User: How can a small helical protein fit a surface where exposed hydrophobic side chains lie among acidic and basic ones? The target is an MCBG-like protein from Cytophagia, and the minibinder has 64 residues.

Target: MKITEDEIIKGQDLDKFLRQSMQFEYCTFKNCDFTQKNPSGITFLECTFVDCDLSGVELVDTGFKEVKFKSCKLMGLRFDQCSKFLLAMNFEDCKLDFSSFYQLNLQGAQVINCSCLQCDFVEAKFSEGSFKNTDLSEATFDRTHLEKVDFSDCQNLLLDPEKNFISGAIIDRDQLPGLLAKYNLIIR

Starting design: MLTRAENKFIRRAAKKLSSDSYSDEDIVEFLLNMADYFDKQGVPPEEQQEVMNEVFSILERRRR

Folding the sequences together gives this model.
């Protein structure tokens, strides 16, 4: 199987490269539409995705090894189906709505300027990472490792601190009600 | 066969895991995930053993 290295892969060329390779190293995917593709089993090592759409694709044993997503549509993805070995992903300006990170170890991951509507973070590990300036509307956190996570400027944070591991997390003062939601307080 | 990039990344990960920031559970998870990956990629047994020995060597030097 061919290894594709150091390429800039533009949307019109995507099919050609996907037919040739199951392993991409140091590649940049620009303006690529994966929505009708199946990247299962493909390994992306130190790749960057810019202005790409991977919404709804199958990720069974897909390898994301130190991958960066910038300005991508990543809606409805089952990242929990990815290969776990050396899994590392960072997200900037992405739409991750309805995606699952169930039980993934993504310690240190950066999720910056993203939308995470109804994302599943149950039993995930993001310790020492960031959700800076990210909309967490209706995201689920249960037994989630969030130690020292930077939640600065995030929106709609709602989780039970007694059911999650949040020691050392950075929280804006106006996010505190979302940590006390279970008490149904009347806050003025 | 593991690529040159993959071998470099494995060594980097092992060095990171040998620090005090990572638990024994993190190390076990890494080793199990590595073994699963080698099996799925069809890495030859001799290469698997060589890489595993290198990883253990890195972990032992840091944890003595």
């Amino acid at each position: 199987m061919k290894i594709t290295e150091d390429e800039i892969i533009k949307g019109q060329d995507l099919d050609k490269f996907l037919r040739q390779s199951m392993q991409f190293e140091y590649c940049t995917f620009k303006n690529c539409d994966f929505t009708q593709k199946n990247p299962s089993g493909i390994t992306f090592l130190e790749c960057t995705f810019v202005d790409c759409d991977l919404s709804g694709v199958e990720l069974v044993d897909t390898g994301f090894k130190e991958v960066k997503f910038k300005s991508c549509k990543l809606m409805g993805l089952r990242f929990d189906q990815c290969s776990k070995f050396l899994l590392a992903m960072n997200f900037e300006d992405c739409k991750l709505d309805f995606s699952s990170f169930y039980q993934l170890n993504l310690q240190g991951a950066q999720v910056i300027n993203c939308s995470c509507l109804q994302c599943d973070f149950v039993e995930a590990k993001f310790s020492e990472g960031s959700f800076k300036n990210t909309d967490l509307s209706e995201a689920t956190f249960d037994r989630t490792h969030l130690e020292k996570v930077d939640f600065s400027d995030c929106q709609n944070l709602l989780l039970d601190p007694e059911k999650n591991f949040i020691s050392g997390a950075i929280i804006d003062r106006d996010q505190l009600p979302g940590l006390l939601a279970k008490y149904n307080l009347i806050i003025r | 066969m593991l690529t040159r990039a993959e071998n470099k990344f494995i060594r980097r990960a092992a060095k990171k895991l040998s620090s005090d920031s990572y638990s024994d559970e993190d190390i076990v998870e890494f080793l199990l995930n590595m073994a699963d990956y080698f099996d799925k990629q069809g890495v030859p047994p001799e290469e698997q053993q060589e890489v595993m020995n290198e990883v253990f060597s890195i972990l032992e030097r840091r944890r003595r």

Expert: It has to cover the nonpolar patches while leaving nearby charges paired or in water. Every structure and binding effect here is computed, not measured. Each design is compared with the template, meaning the best design so far.

User: What does p.Asn33Gln with p.Tyr37Leu do to binding?

Expert: It greatly impairs predicted binding. In the template, both helix 2 residues touch target Phe85, and Tyr37 hydrogen-bonds to target Lys65, which leucine's side chain cannot do. The design has no reliable pose, and neither substitution can be blamed alone.

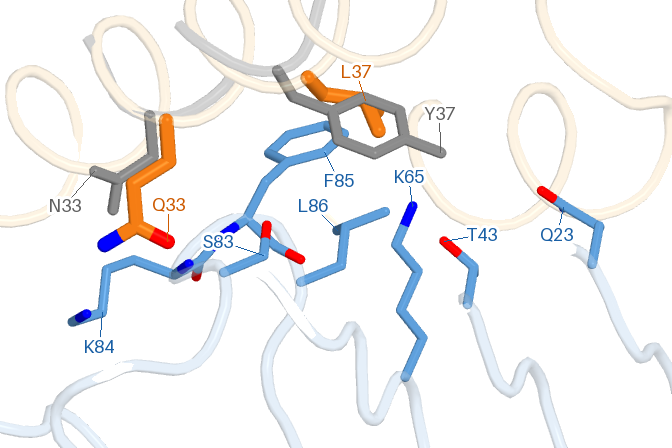
Substitutions p.Asn33Gln and p.Tyr37Leu are overlaid on the template's pose, with old side chains gray, new ones orange and target residues, including Lys65 and Phe85, blue. The close-ups each come from a single predicted structure, whose polar contacts are dashed; the text follows the consensus of the predictions, so the two can differ.

User: True or false: p.Asp26Tyr would favor binding.

Expert: False; it is predicted to disfavor binding strongly. Binder Asp26, on helix 2, forms a salt bridge with target Lys125. A bulky neutral ring cannot replace that charge, which may explain why no convincing complex emerges.

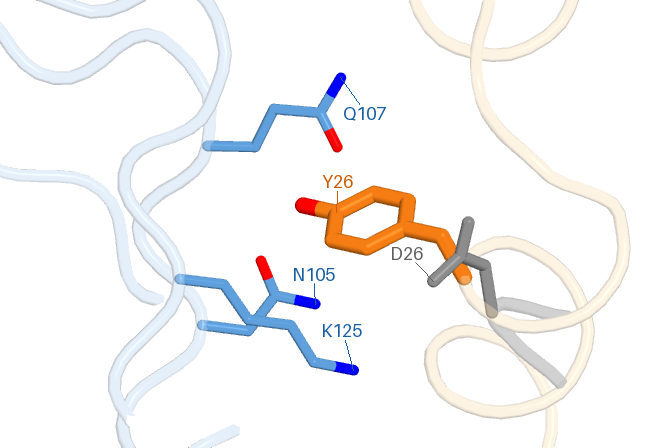
The p.Asp26Tyr site is shown with target Asn105, Gln107 and Lys125.

User: Is p.Asn33Phe with p.Tyr37Ala a gain-of-binding design?

Expert: No, it loses much predicted binding, and its placement is uncertain. Alanine removes the ring lying against target Lys65 and Phe85, and a new ring one turn away apparently does not compensate.

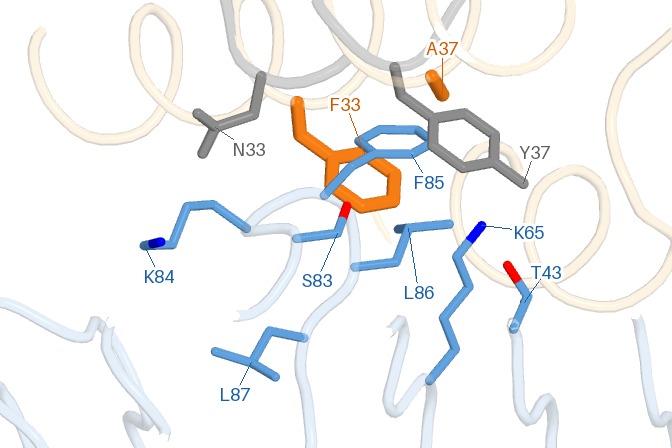
Substitutions p.Asn33Phe and p.Tyr37Ala are overlaid on the template's pose near target Lys65, Lys84 and Phe85.

User: Is p.Phe30Lys with p.Tyr37Pro predicted to bind more strongly?

Expert: No, far more weakly, with no dependable pose predicted. Both original rings rest on target Phe85. Lysine brings charge to that nonpolar contact and proline tends to break helices, so either could be responsible.

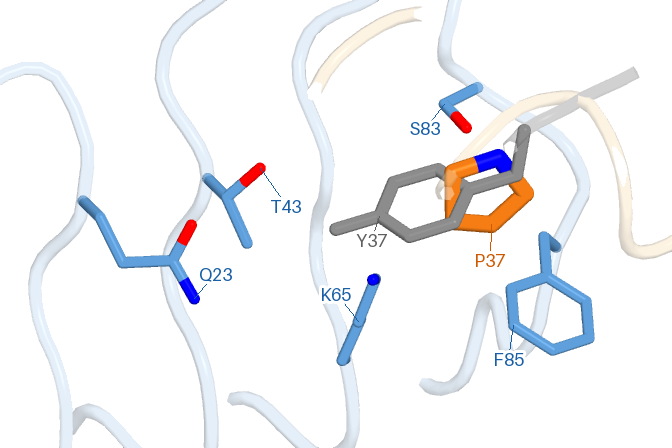
Substitution p.Tyr37Pro is overlaid on the template's pose near target Lys65 and Phe85.

User: Classify binding after p.Arg12Tyr with p.Met34Val as increased, decreased or unchanged.

Expert: Sharply decreased, in the prediction. Binder Arg12 on helix 1 pairs with target Glu46, while Met34 on helix 2 touches target Phe85. The new contacts are unresolved, but lost charge and shorter reach are both plausible costs.

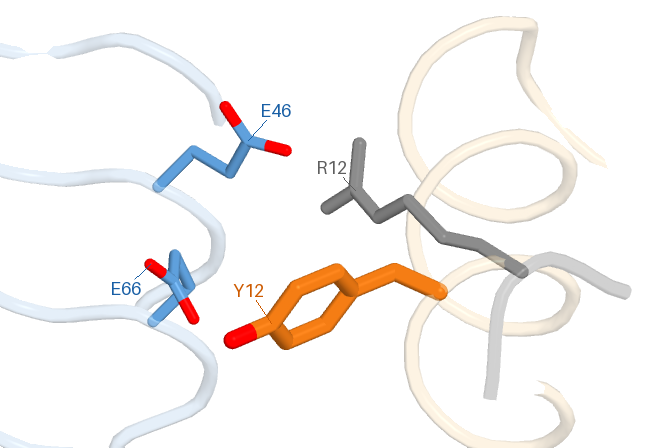
The p.Arg12Tyr site is shown with target Glu46 and Glu66.

User: Explain what p.Asn33Asp does.

Expert: It leaves predicted binding about unchanged. Aspartate is similar in shape to asparagine and still rests against target Lys84 and Phe85, with no evident benefit from its charge. The starting design remains the template.

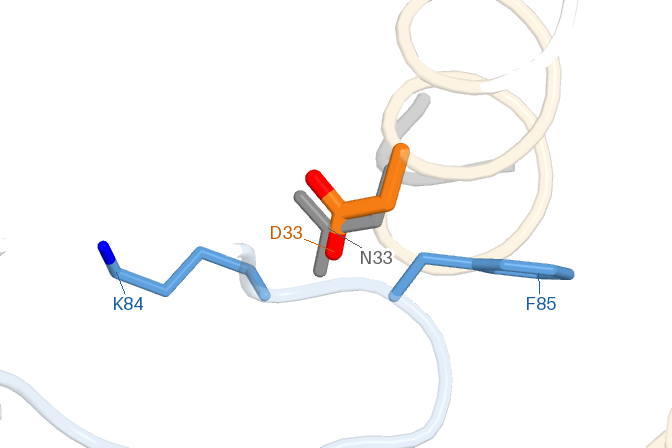
The p.Asn33Asp site is shown with target Lys84 and Phe85.

User: True or false: p.Ile10Trp with p.Lys40Arg would favor binding.

Expert: False; modelled binding falls steeply. Binder Ile10 on helix 1 touches target Phe85, and Lys40 on helix 2 pairs with target Asp61. Arginine keeps the charge, so crowding by tryptophan is a reasonable guess, though there is no trustworthy pose to confirm it.

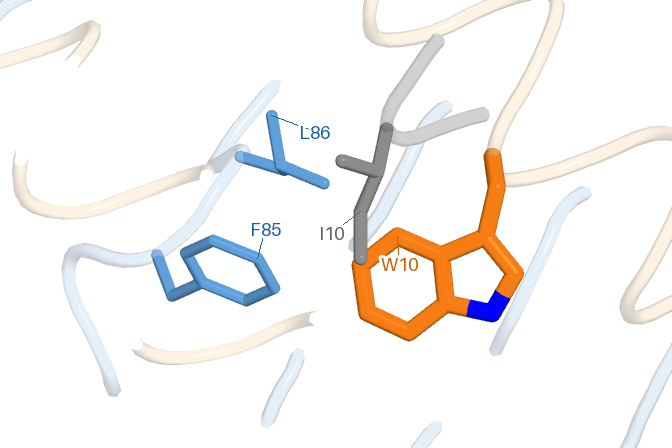
The p.Ile10Trp site is shown with target Phe85 and Leu86.

User: Should p.Thr3Ser with p.Phe9Val count as a gain of binding?

Expert: Yes, it gains predicted binding and becomes the template. In the binder's opening loop, Ser3 keeps threonine's hydrogen bond to target Glu25. On helix 1, Val9 retains contact with target Glu66 and Leu86, and trades Lys65 for Leu45 and Glu46. A smaller side chain may seat the helix better, but the two substitutions share the credit.

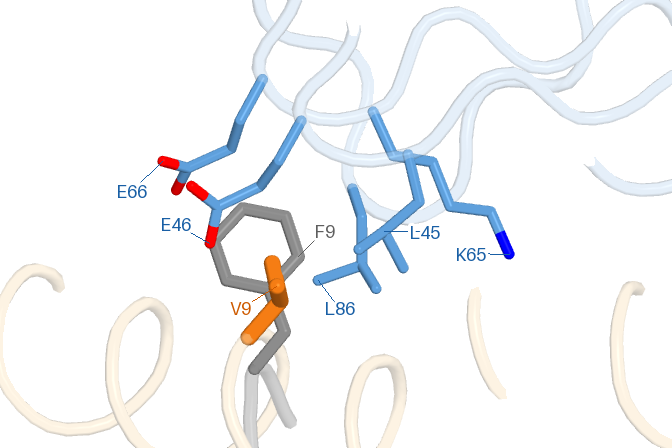
The p.Phe9Val site is shown with target Leu45, Glu46, Lys65, Glu66 and Leu86.

User: Is p.Glu6Asp expected to bind more strongly?

Expert: No, it is expected to bind far more weakly and cannot be placed reliably. Binder Glu6 on helix 1 lies against target Leu45 and forms a salt bridge with Lys65. Aspartate has the same charge but one less methylene, suggesting that reach matters.

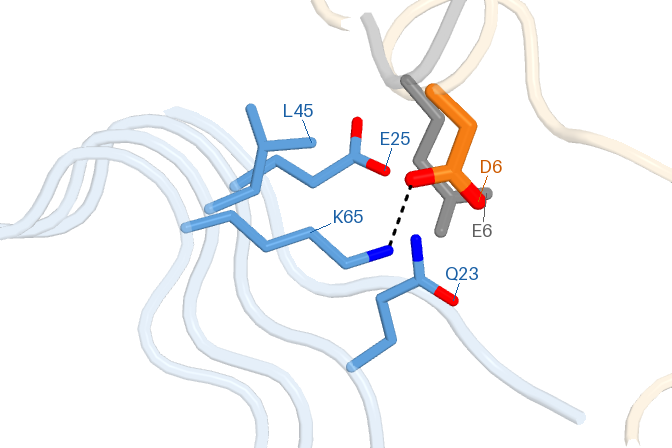
The p.Glu6Asp site is shown with target Glu25, Leu45 and Lys65.

User: How would you classify binding after p.Ala5Phe with p.Ser21Ala?

Expert: Decreased, as modelled. On helix 1, Phe5 keeps alanine's contacts with target Glu25 and Tyr26, but leaves Leu45 and meets Glu5. In the binder's loop, Ala21 preserves a backbone hydrogen bond to target Gln107 but loses serine's bond to Glu128. Either loss could matter.

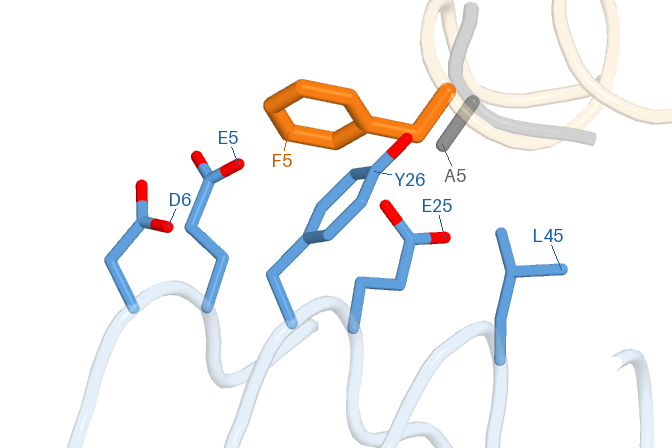
The p.Ala5Phe site is shown with target Glu5, Glu25, Tyr26 and Leu45.

User: What does p.Ala5Leu with p.Val9Lys do?

Expert: It impairs predicted binding. Binder Leu5 keeps alanine's partners, while Lys9 forms salt bridges with target Glu46 and Glu66 but gives up Leu45 and Leu86. Binder Arg12 also loses its bridge to Glu46. The new charge pairs seem not to repay the lost nonpolar contact.

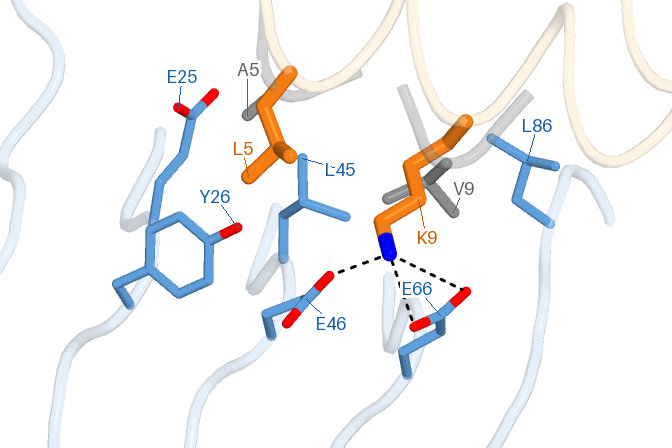
Substitutions p.Ala5Leu and p.Val9Lys are shown with target Tyr26, Leu45, Glu46 and Glu66.

User: True or false: relative to the template, p.Val9Leu would favor binding.

Expert: True; predicted binding improves, and this becomes the template. Like valine, binder Leu9 touches target Leu45, Glu66 and Leu86, but it meets Lys65 in place of Glu46. As this is the only substitution, the longer aliphatic chain probably fits this patch better.

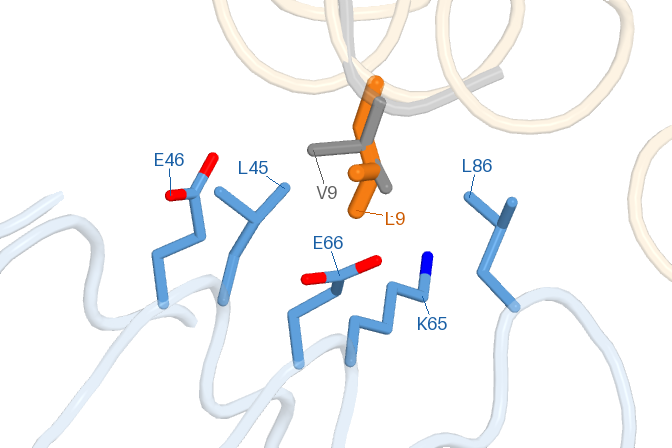
The p.Val9Leu site is shown with target Leu45, Lys65, Glu66 and Leu86.

User: Is p.Asp26Glu with p.Asn33Tyr a gain-of-binding design?

Expert: No, it loses predicted binding. Binder Glu26 still engages target Asn105 and Lys125, and Tyr33 still touches target Lys84 and Phe85, so the local contacts do not explain it. The cost may lie elsewhere, as binder Lys16, Ser21 and Glu29 lose polar links to target Glu66, Gln107 and Asn105, respectively.

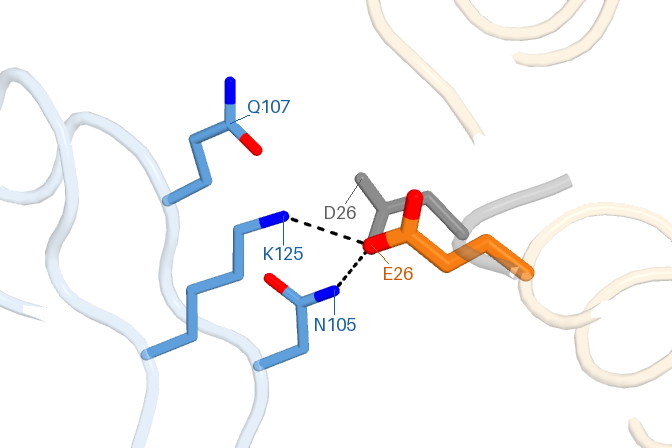
The p.Asp26Glu site is shown with target Asn105, Gln107 and Lys125.

User: Is p.Glu6Met with p.Ala13Arg predicted to bind more strongly?

Expert: Yes, predicted binding is stronger, and both substitutions join the template. Binder Met6 gives up glutamate's salt bridge but lies against target Leu45 and Lys65, consistent with a need for reach. Further along helix 1, where alanine only grazes target Leu86, Arg13 rests on it and pairs with Glu66, replacing binder Lys16 there. Their separate contributions are unknown.

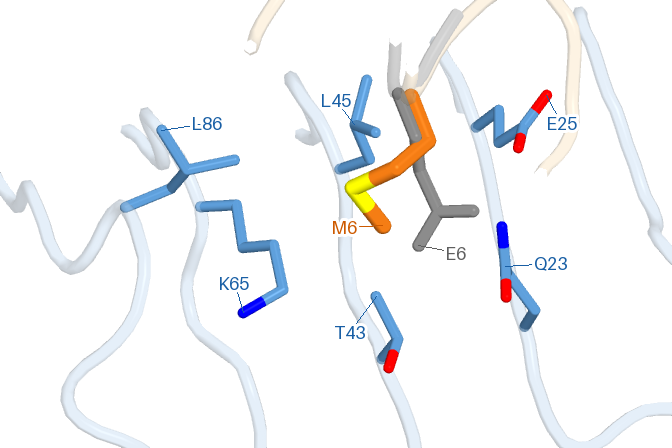
The p.Glu6Met site is shown with target Glu25, Leu45 and Lys65.

User: Classify the effect of p.Gln49Arg on binding.

Expert: Essentially unchanged, by prediction, so the template stays. Neither side chain at this helix 3 position makes lasting contact with the target.

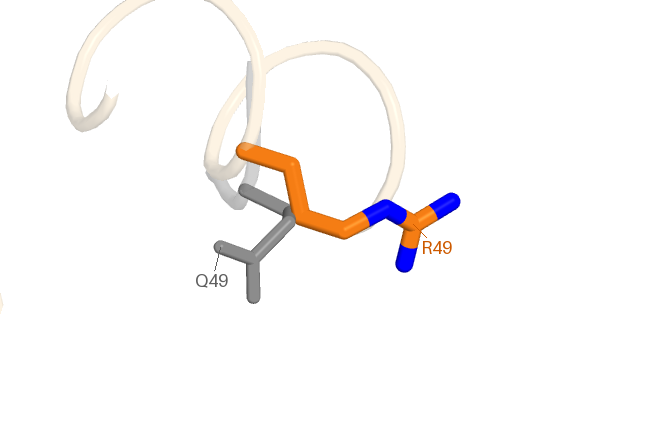
The p.Gln49Arg site is shown with no target residue near enough to draw.

User: Explain what p.Leu9Asp with p.Glu29Leu does.

Expert: It impairs predicted binding. Binder Asp9 still touches target Leu45, but loses Lys65, Glu66 and Leu86 and puts a negative charge beside Glu46. On helix 2, Leu29 loses glutamate's hydrogen bond to target Asn105. Binder Ala5 also loses its contacts. Repulsion and lost contact may both contribute.

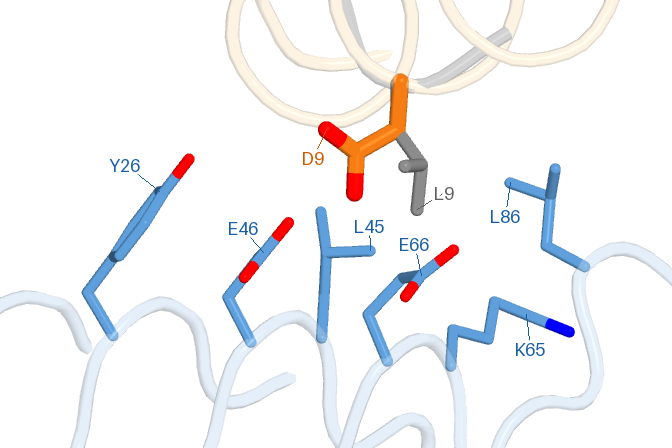
The p.Leu9Asp site is shown with target Leu45, Glu46, Glu66 and Leu86.

User: Which design is best overall, and what does this target want?

Expert: The best carries p.Thr3Ser, p.Glu6Met, p.Phe9Leu and p.Ala13Arg. It is predicted to bind far better than the start, with a confidently modelled interface.

Final design: MLSRAMNKLIRRRAKKLSSDSYSDEDIVEFLLNMADYFDKQGVPPEEQQEVMNEVFSILERRRR

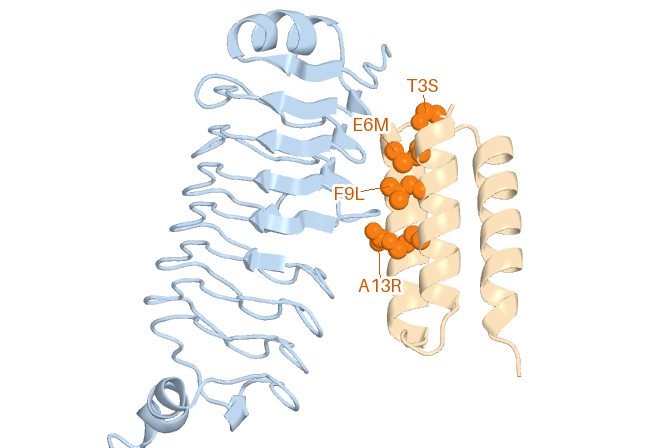
The final complex shows the target in pale blue and the binder in pale orange, with side chains that differ from the start as orange spheres.

The predictions favor nonpolar side chains over target Leu45 and Leu86, most clearly leucine at binder position 9, alongside a long side chain at 6 and probably a small one at 5. Binder Ile10, Phe30, Asn33, Met34 and Tyr37 surround target Phe85 and seem worth keeping, although that evidence comes from paired substitutions, and position 33 tolerates aspartate.

Around this core, they favor complementary polar groups: arginines at binder positions 12 and 13 for target Glu46 and Glu66, aspartate at 26 for target Lys125, and hydrogen-bonding side chains at 3 and 29 for target Glu25 and Asn105. They argue against charge at binder position 9, aspartate at 6, a bulky neutral residue at 26, and stripping away the aromatic rings that meet target Phe85.